Engineer: The surface this binder covers is an exposed strand and a neighboring lysine-rich loop on a tissue inhibitor of metalloproteinase from Chitinophaga caeni.

The target sequence is: MNRQIGLMFGILLLFAHSSTWACSCVGEMSVKKALKKNDIVFIGKVISMEKITITQNLSGTETNINHYFYRFTFTIEKRYKGKVKTSAIEITTGVGSGDCGYKFEIGKSYVVYANKRKRYFNEGPKVKTFLYTDVCERTTVKVAEEKNEIEKYRKFLFVK

The 78-residue minibinder starts as: QMFKIEDDSGDAMYVFQAKNGNSVVAPIDKNGDADLSKARIYYSPENDDSDDDDDGEPISASELAELEEALRKFKAAQ

In silico complex, binder last:
Amino acid sequence: MNRQIGLMFGILLLFAHSSTWACSCVGEMSVKKALKKNDIVFIGKVISMEKITITQNLSGTETNINHYFYRFTFTIEKRYKGKVKTSAIEITTGVGSGDCGYKFEIGKSYVVYANKRKRYFNEGPKVKTFLYTDVCERTTVKVAEEKNEIEKYRKFLFVK
Amino acid sequence: QMFKIEDDSGDAMYVFQAKNGNSVVAPIDKNGDADLSKARIYYSPENDDSDDDDDGEPISASELAELEEALRKFKAAQ
């Protein structure tokens, strides 16, 4: 009896360890907060993906360090926030797992909450402004549900 | 420090990060050469939470000379 209880705890610890091996996000974010925090919010369909490779040469050495990101191009289906005059928009994210990259799939539609960034990573070089999202933002493939939440929030602002 | 940023479409750039935190960026043409006529400097303000887009500014002659030296060292290390 006690041996089987100990074995059950051991198995649970193994599964708990495996299930906690994931990107860690701080806080929960309502639609109101997400609309306020993010620079660009839209519904769009992914039409292409490009891998970005950043090769860092360590000064005084022949050693290089590589950093990887994805840049996804979307066609815009609906705009909620931000000035987007083009038919397409580029969103950068990490490659997944520990960098909190959002795993977009070509051909699928998403509600995207993105922010302007000027660096790919902390202590990296400043570059031209780009748009960034990750799994810690409110970005989602559940378009119908998220659209309803956004529109309920907006109707609240205009309802008597 | 020197960075190369490239994507799958073949677009690439060199980025030189100076010790003061400023970055000089030059696109790489299809021959693999830096196009220094299109080089831009990005100033690293103490407050980097600006809402404004940053497309960079034209570089000075001294900044161009630093970029040329950084590129020479980077290519020699490849």
């Amino acid at each position: 009896m006690n041996r089987q209880i100990g074995l059950m705890f051991g198995i649970l610890l193994l599964f708990a360890h495996s299930s906690t091996w994931a990107c860690s996000c701080v806080g929960e974010m309502s639609v109101k907060k997400a609309l306020k925090k993010n620079d660009i919010v839209f519904i769009g369909k992914v039409i292409s993906m490009e891998k970005i490779t950043i090769t860092q040469n360590l000064s005084g050495t022949e050693t290089n360090i590589n950093h990887y990101f994805y840049r996804f191009t979307f066609t815009i289906e609906k705009r909620y926030k931000g000035k987007v005059k083009t038919s397409a928009i580029e969103i950068t994210t990490g490659v997944g797992s520990g960098d909190c990259g959002y795993k977009f799939e070509i051909g699928k539609s998403y509600v995207v909450y993105a922010n302007k960034r000027k660096r790919y990573f902390n202590e990296g070089p400043k570059v031209k402004t780009f748009l960034y999202t990750d799994v810690c933002e409110r970005t989602t493939v559940k378009v119908a549900e998220e659209k309803n939440e956004i529109e309920k929030y907006r109707k609240f602002l205009f309802v008597k | 420090q020197m960075f190369k940023i490239e994507d799958d479409s073949g677009d690439a750039m060199y980025v030189f990060q100076a010790k003061n935190g400023n970055s000089v960026v030059a696109p790489i043409d299809k021959n693999g050469d830096a196009d220094l006529s299109k080089a831009r400097i990005y100033y690293s303000p103490e407050n980097d939470d600006s809402d404004d887009d940053d497309d960079g500014e034209p570089i000075s002659a001294s900044e161009l000379a630093e970029l040329e030296e950084a590129l020479r060292k980077f290519k020699a290390a490849q």

How do they fit together?

Analyst: All structures and binding outcomes here come from computation, not measurement. The binder's first strand pairs with target T53, T55 and N57 through backbone hydrogen bonds. Other binder strands rest against target P125 to K128, and an acidic binder loop meets target K116, K118, R119 and K126.

Engineer: With that as the parent sequence, what does F74→V do in the helix?

Analyst: Predicted affinity is lower. Phenylalanine rests against target N57, whereas valine makes no lasting contact, probably because it is too short. Binder S23 also loses its packing against target K126.

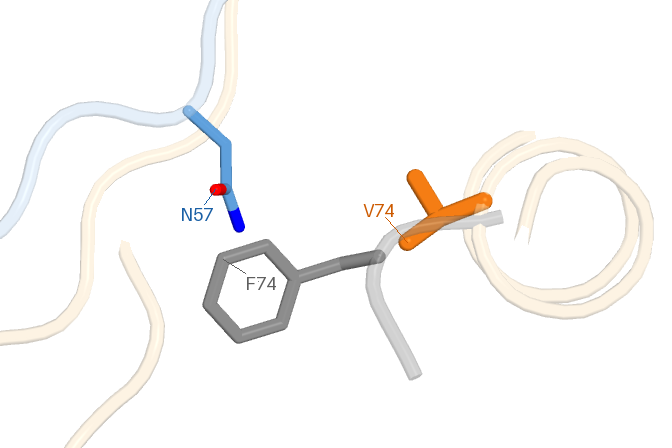
F74→V beside target N57, with the old side chain gray, the new one orange and target residues blue. Only one of the repeated predictions is pictured each time, with dashes for its possible hydrogen bonds; only those that persist from model to model count as bonds in the text.

Engineer: What about K4→W in the first strand with D8→K just beyond it?

Analyst: The pair is predicted to be strongly deleterious. In the parent sequence, these positions form backbone bonds with target T55 and K51, respectively. The edited binder cannot be placed reliably, so contacts cannot tell us which edit is responsible.

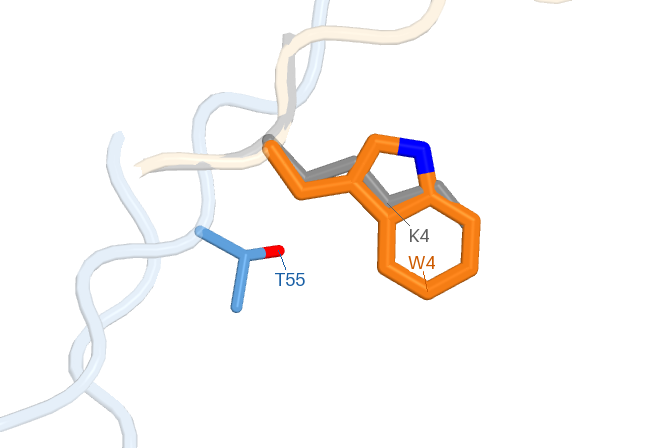
K4→W shown with target T55.

Engineer: And Q1→S, V15→L and D52→A together?

Analyst: That design comes out behind in the prediction. Serine loses a faint contact with target Q56, while leucine still meets target P125 and alanine keeps the backbone bond to target K118. Such small changes leave the result unexplained.

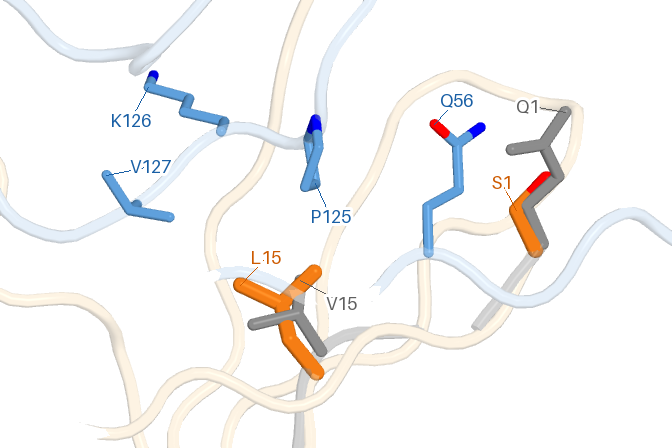
V15→L and Q1→S with target Q56, P125, K126 and V127.

Engineer: How does D54→L fare in the acidic loop?

Analyst: It is predicted to be harmful. Aspartate forms a salt bridge with target K126, lies against K118 and makes backbone bonds to T129. Leucine only grazes target K128. Binder D55 gains a bridge to that lysine, but binder D52 and D53 lose bonds, suggesting that D54 anchors its neighbors.

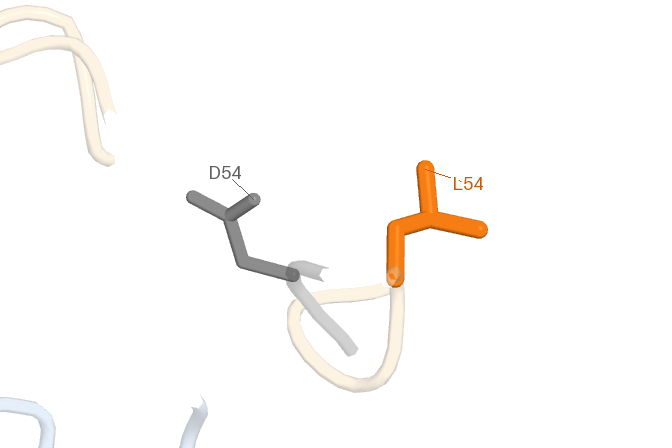
D54→L, with the old binder overlaid on the new pose.

Engineer: What happens with F74→Y?

Analyst: Predicted affinity is higher, and this becomes the parent sequence. Tyrosine sits against target N57 just as phenylalanine does. Given the valine result, an aromatic ring's reach seems useful, though no new contact explains the hydroxyl's advantage.

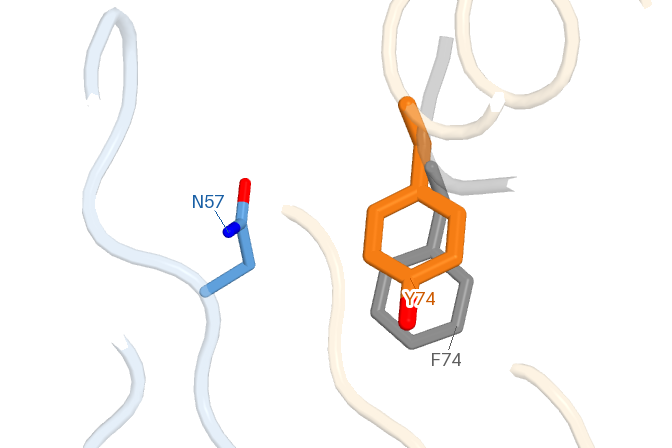
F74→Y beside target N57.

Engineer: Suppose we combine K4→E, G21→E and S44→T.

Analyst: The design comes out far behind in the prediction. In the parent sequence, K4 pairs with target T55, S44 hydrogen-bonds to target R119, and G21 has no stable contact. No dependable bound arrangement emerges after the edits, so the cause stays open.

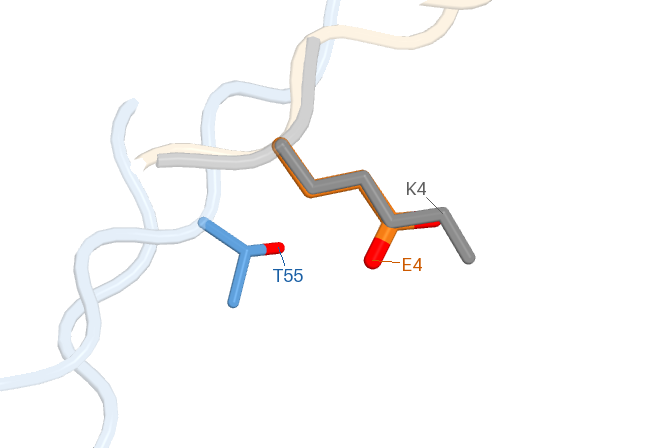
K4→E shown with target T55.

Engineer: What does P45→I do in the loop?

Analyst: It is predicted to be deleterious. Proline's light touch on target K126 disappears. Binder E46 gains a salt bridge to that lysine, but binder S44 and S50 lose bonds to target R119 and K118. The bulky, branched replacement may rearrange the loop.

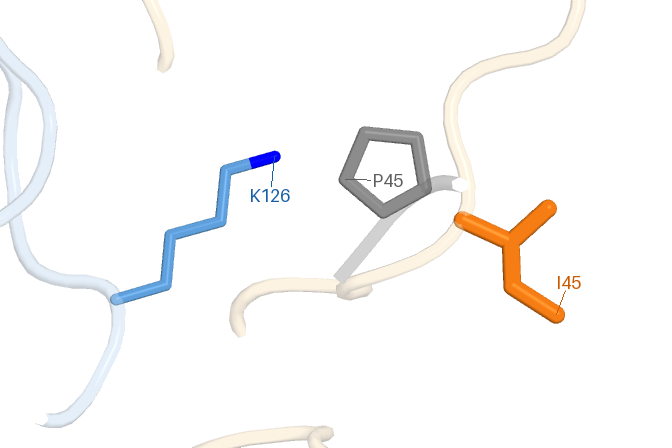
P45→I near target K126.

Engineer: And Y42→A, in the fourth strand?

Analyst: Predicted affinity is much lower. Tyrosine lies across target K126, V127 and K128, while alanine just brushes K128. The ring probably covers the valine and the lysines' hydrocarbon stems. Binder Y43 picks up contacts, but binder Q1 and D7 lose some, suggesting a wider shift.

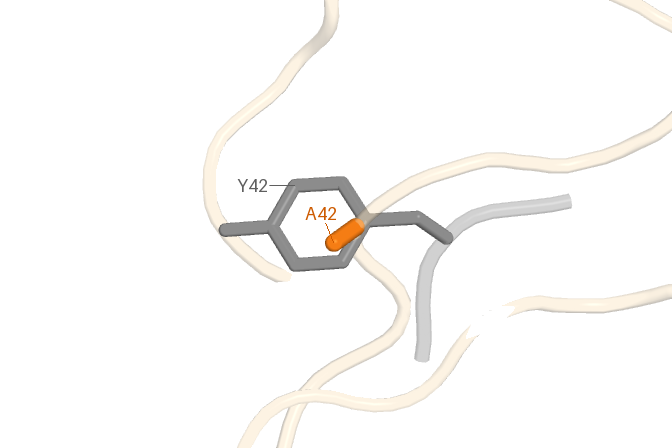
Y42→A, with the old binder superimposed on the new pose.

Engineer: How about K4→G alone?

Analyst: That edit is predicted to be very harmful. The backbone bond to target T55 survives, and binder S9 gains a bond to target E50, so contacts do not explain it. Every design replacing this lysine fares badly, hinting that its side chain supports the binder's fold or charge balance.

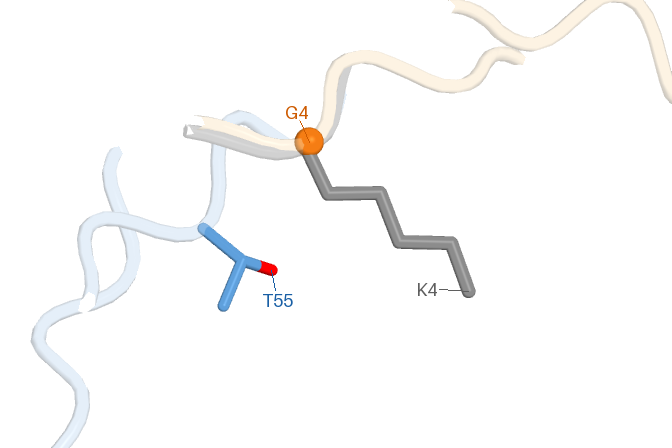
K4→G beside target T55.

Engineer: What follows from reversing a loop charge with D53→R?

Analyst: The design comes out behind in the prediction. Aspartate bridges to target K116 and rests on T129, whereas arginine only skims T129. Binder D52 takes over that bridge, but binder D54 loses its own to target K126, and backbone bonds to target K118 disappear. Positive charge here probably sits poorly among the lysines.

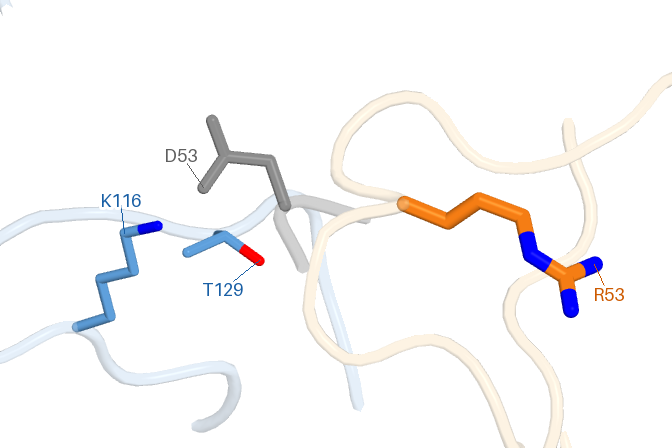
D53→R with target K116 and T129.

Engineer: What about F3→I and D7→N in the first strand?

Analyst: Predicted affinity is lower. Isoleucine still covers the patch around target I54 and P125. Asparagine trades a salt bridge with target R71 for a hydrogen bond to target E50. Binder Q1 and M2 lose bonds to target Q56 and N57, so the strand's tip may loosen through either edit.

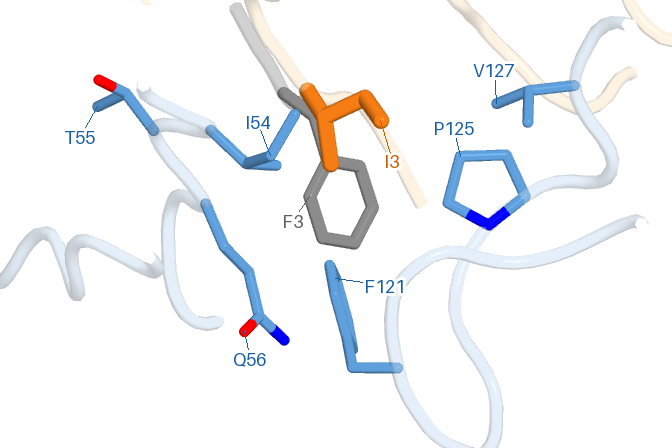
F3→I among target I54, Q56, F121 and P125.

Engineer: And E6→K with G21→Y?

Analyst: Together they are predicted to be highly deleterious. Lysine keeps the backbone pairing with target T53, and binder position 21 still has no lasting contact. Elsewhere, contacts with target Q56, R119 and K118 are lost, suggesting an indirect effect that cannot be assigned to one edit.

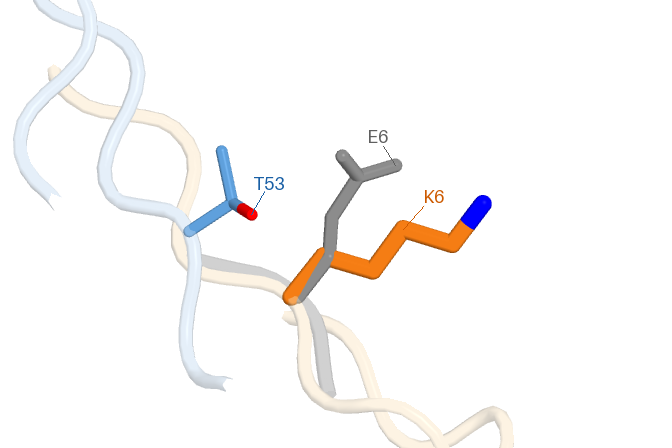
E6→K beside target T53.

Engineer: How do F16→Y and D52→E fare?

Analyst: They are predicted to be beneficial, and both join Y74 in the parent sequence. Neither ring at binder position 16, in the second strand, holds a target contact. Glutamate retains the loop's negative charge and the backbone bond to target K118. The contacts reveal no reason for the gain.

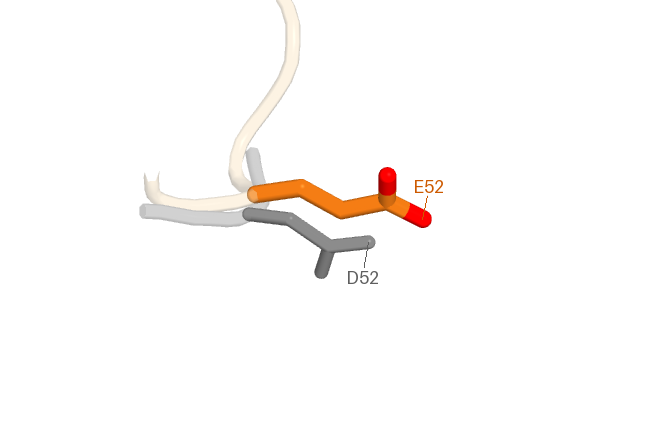
A close view of binder edit D52→E.

Engineer: What do I5→M, Y43→E and S44→Q do?

Analyst: This combination comes out behind in the prediction. Methionine keeps the packing against target I54 and adds Y120, while the two loop positions preserve their bonds to target K126 and R119. Nothing there explains the decline, so an added contact does not guarantee improvement.

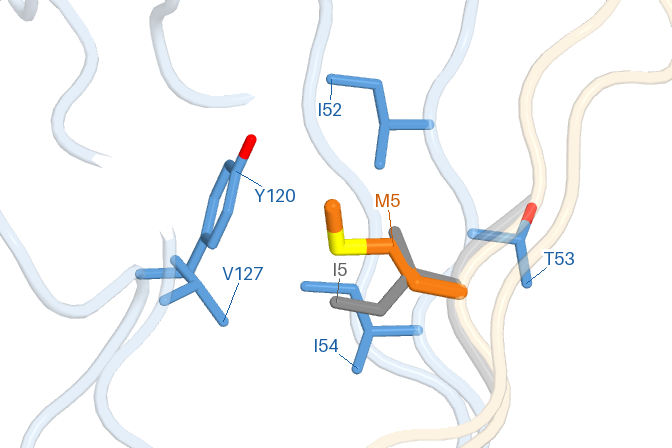
I5→M with target I52, I54, Y120 and V127.

Engineer: Consider Q1→R, M2→Q and A77→R.

Analyst: Predicted affinity is far lower. Binder residue 1 switches its hydrogen bond from target Q56 to the backbone of target E123, residue 2 loses its pairing with target N57, and residue 77 loses faint contacts with target T61 and E62. Binder Y74 also leaves target N57. The combined edits may peel away this end of the interface.

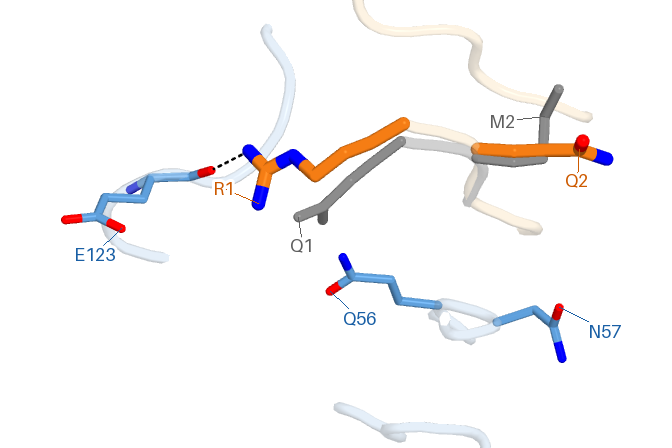
Q1→R and M2→Q with target Q56, N57 and E123.

Engineer: What about D7→A, S44→A and P45→A?

Analyst: The design comes out ahead in the prediction and becomes the parent sequence. Binder residue 7 gives up its bridge to target R71 but no longer puts negative charge beside target E50, which gains a bond to binder S9's backbone. Binder residue 44 loses its bond to target R119, and residue 45 remains without a stable contact. Reduced repulsion may outweigh the losses, though no edit is isolated.

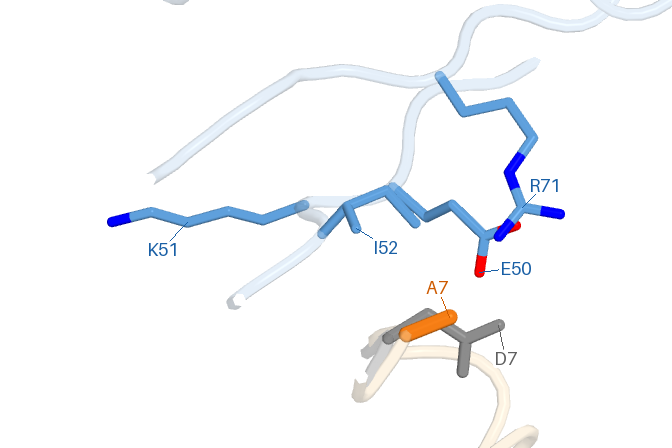
D7→A with target E50, K51, I52 and R71.

Engineer: And M2→I with Y42→E?

Analyst: The pair is predicted to be severely harmful. Isoleucine preserves pairing with target N57. Glutamate bridges to target K118 and still meets V127 and K128, but no longer covers K126. Bonds to target K116 also vanish. Loss of the ring is a plausible cause, given Y42→A.

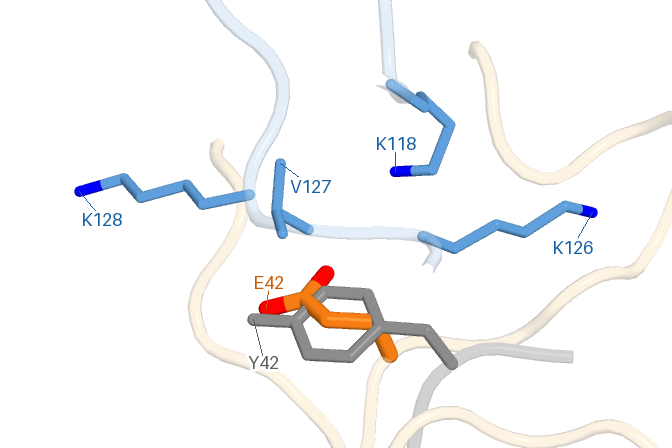
Y42→E with target K118, K126, V127 and K128.

Engineer: How does a design with M2→L, Y42→W and D53→Q compare?

Analyst: Its predicted affinity is lower. Leucine keeps the backbone bond to target N57, while tryptophan covers target K126 and K128 but misses V127. Glutamine loses aspartate's contacts with target K116 and T129, although binder D51 gains a bridge to that lysine. Both ring fit and lost charge could contribute.

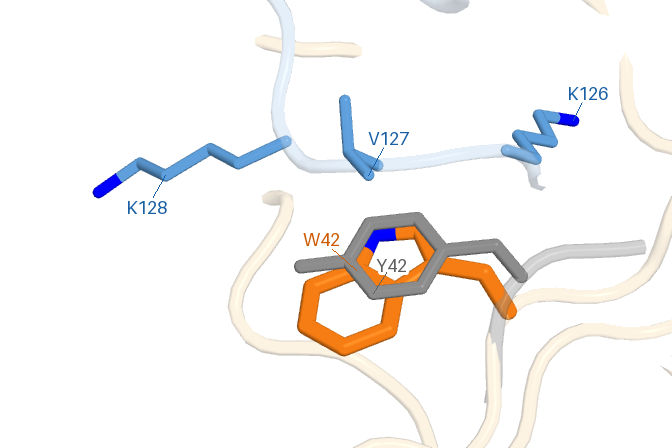
Y42→W with target K126, V127 and K128.

Engineer: What happens with F3→W and Q17→E?

Analyst: They are predicted to be neutral, so the parent sequence stays. Tryptophan covers phenylalanine's patch and also reaches target G124. Glutamate remains against target P125 but loses the bond to G124's backbone, and binder Q1 lets go of target Q56. Gains and losses may cancel.

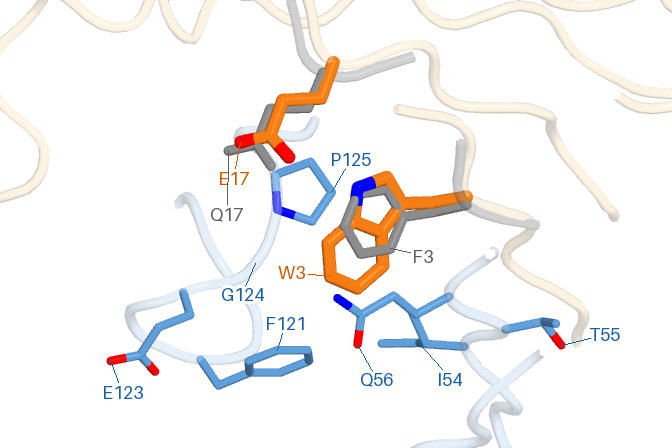
F3→W and Q17→E with target I54, Q56, F121, G124 and P125.

Engineer: Which design is best overall?

Analyst: The one carrying D7→A, F16→Y, S44→A, P45→A, D52→E and F74→Y. Its predicted affinity is much higher than the starting design's, and its interface is modelled with confidence.

Its sequence is: QMFKIEADSGDAMYVYQAKNGNSVVAPIDKNGDADLSKARIYYAAENDDSDEDDDGEPISASELAELEEALRKYKAAQ

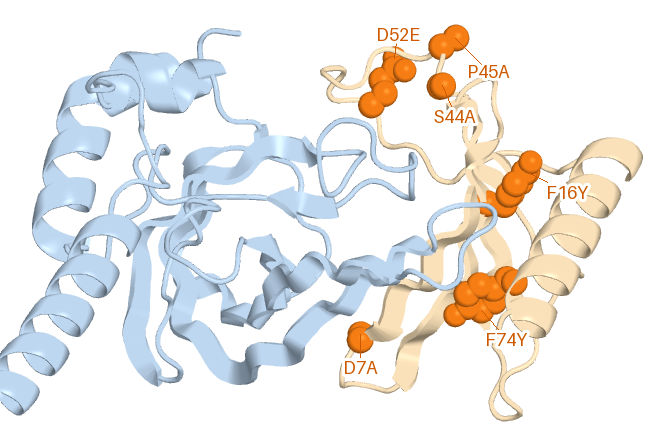
The final complex, with the target pale blue, the binder pale orange and side chains that differ from the start as orange spheres.

Engineer: So what does this target want from a binder?

Analyst: The predictions favor backbone pairing from binder positions 2, 4, 6 and 8, with lysine kept at 4 and hydrophobic side chains at 3 and 5 against target I54. They favor tyrosine at binder 42 across target K126 to K128, tyrosine at binder 74 against target N57, and aspartates at binder 53 and 54 facing target K116 and K126. Alanine at binder 7 may suit the surface near target E50, though that evidence comes from combined edits. They argue against shrinking either tyrosine, putting glycine at binder 4, placing isoleucine at binder 45, or trading those two aspartates for positive or hydrophobic side chains.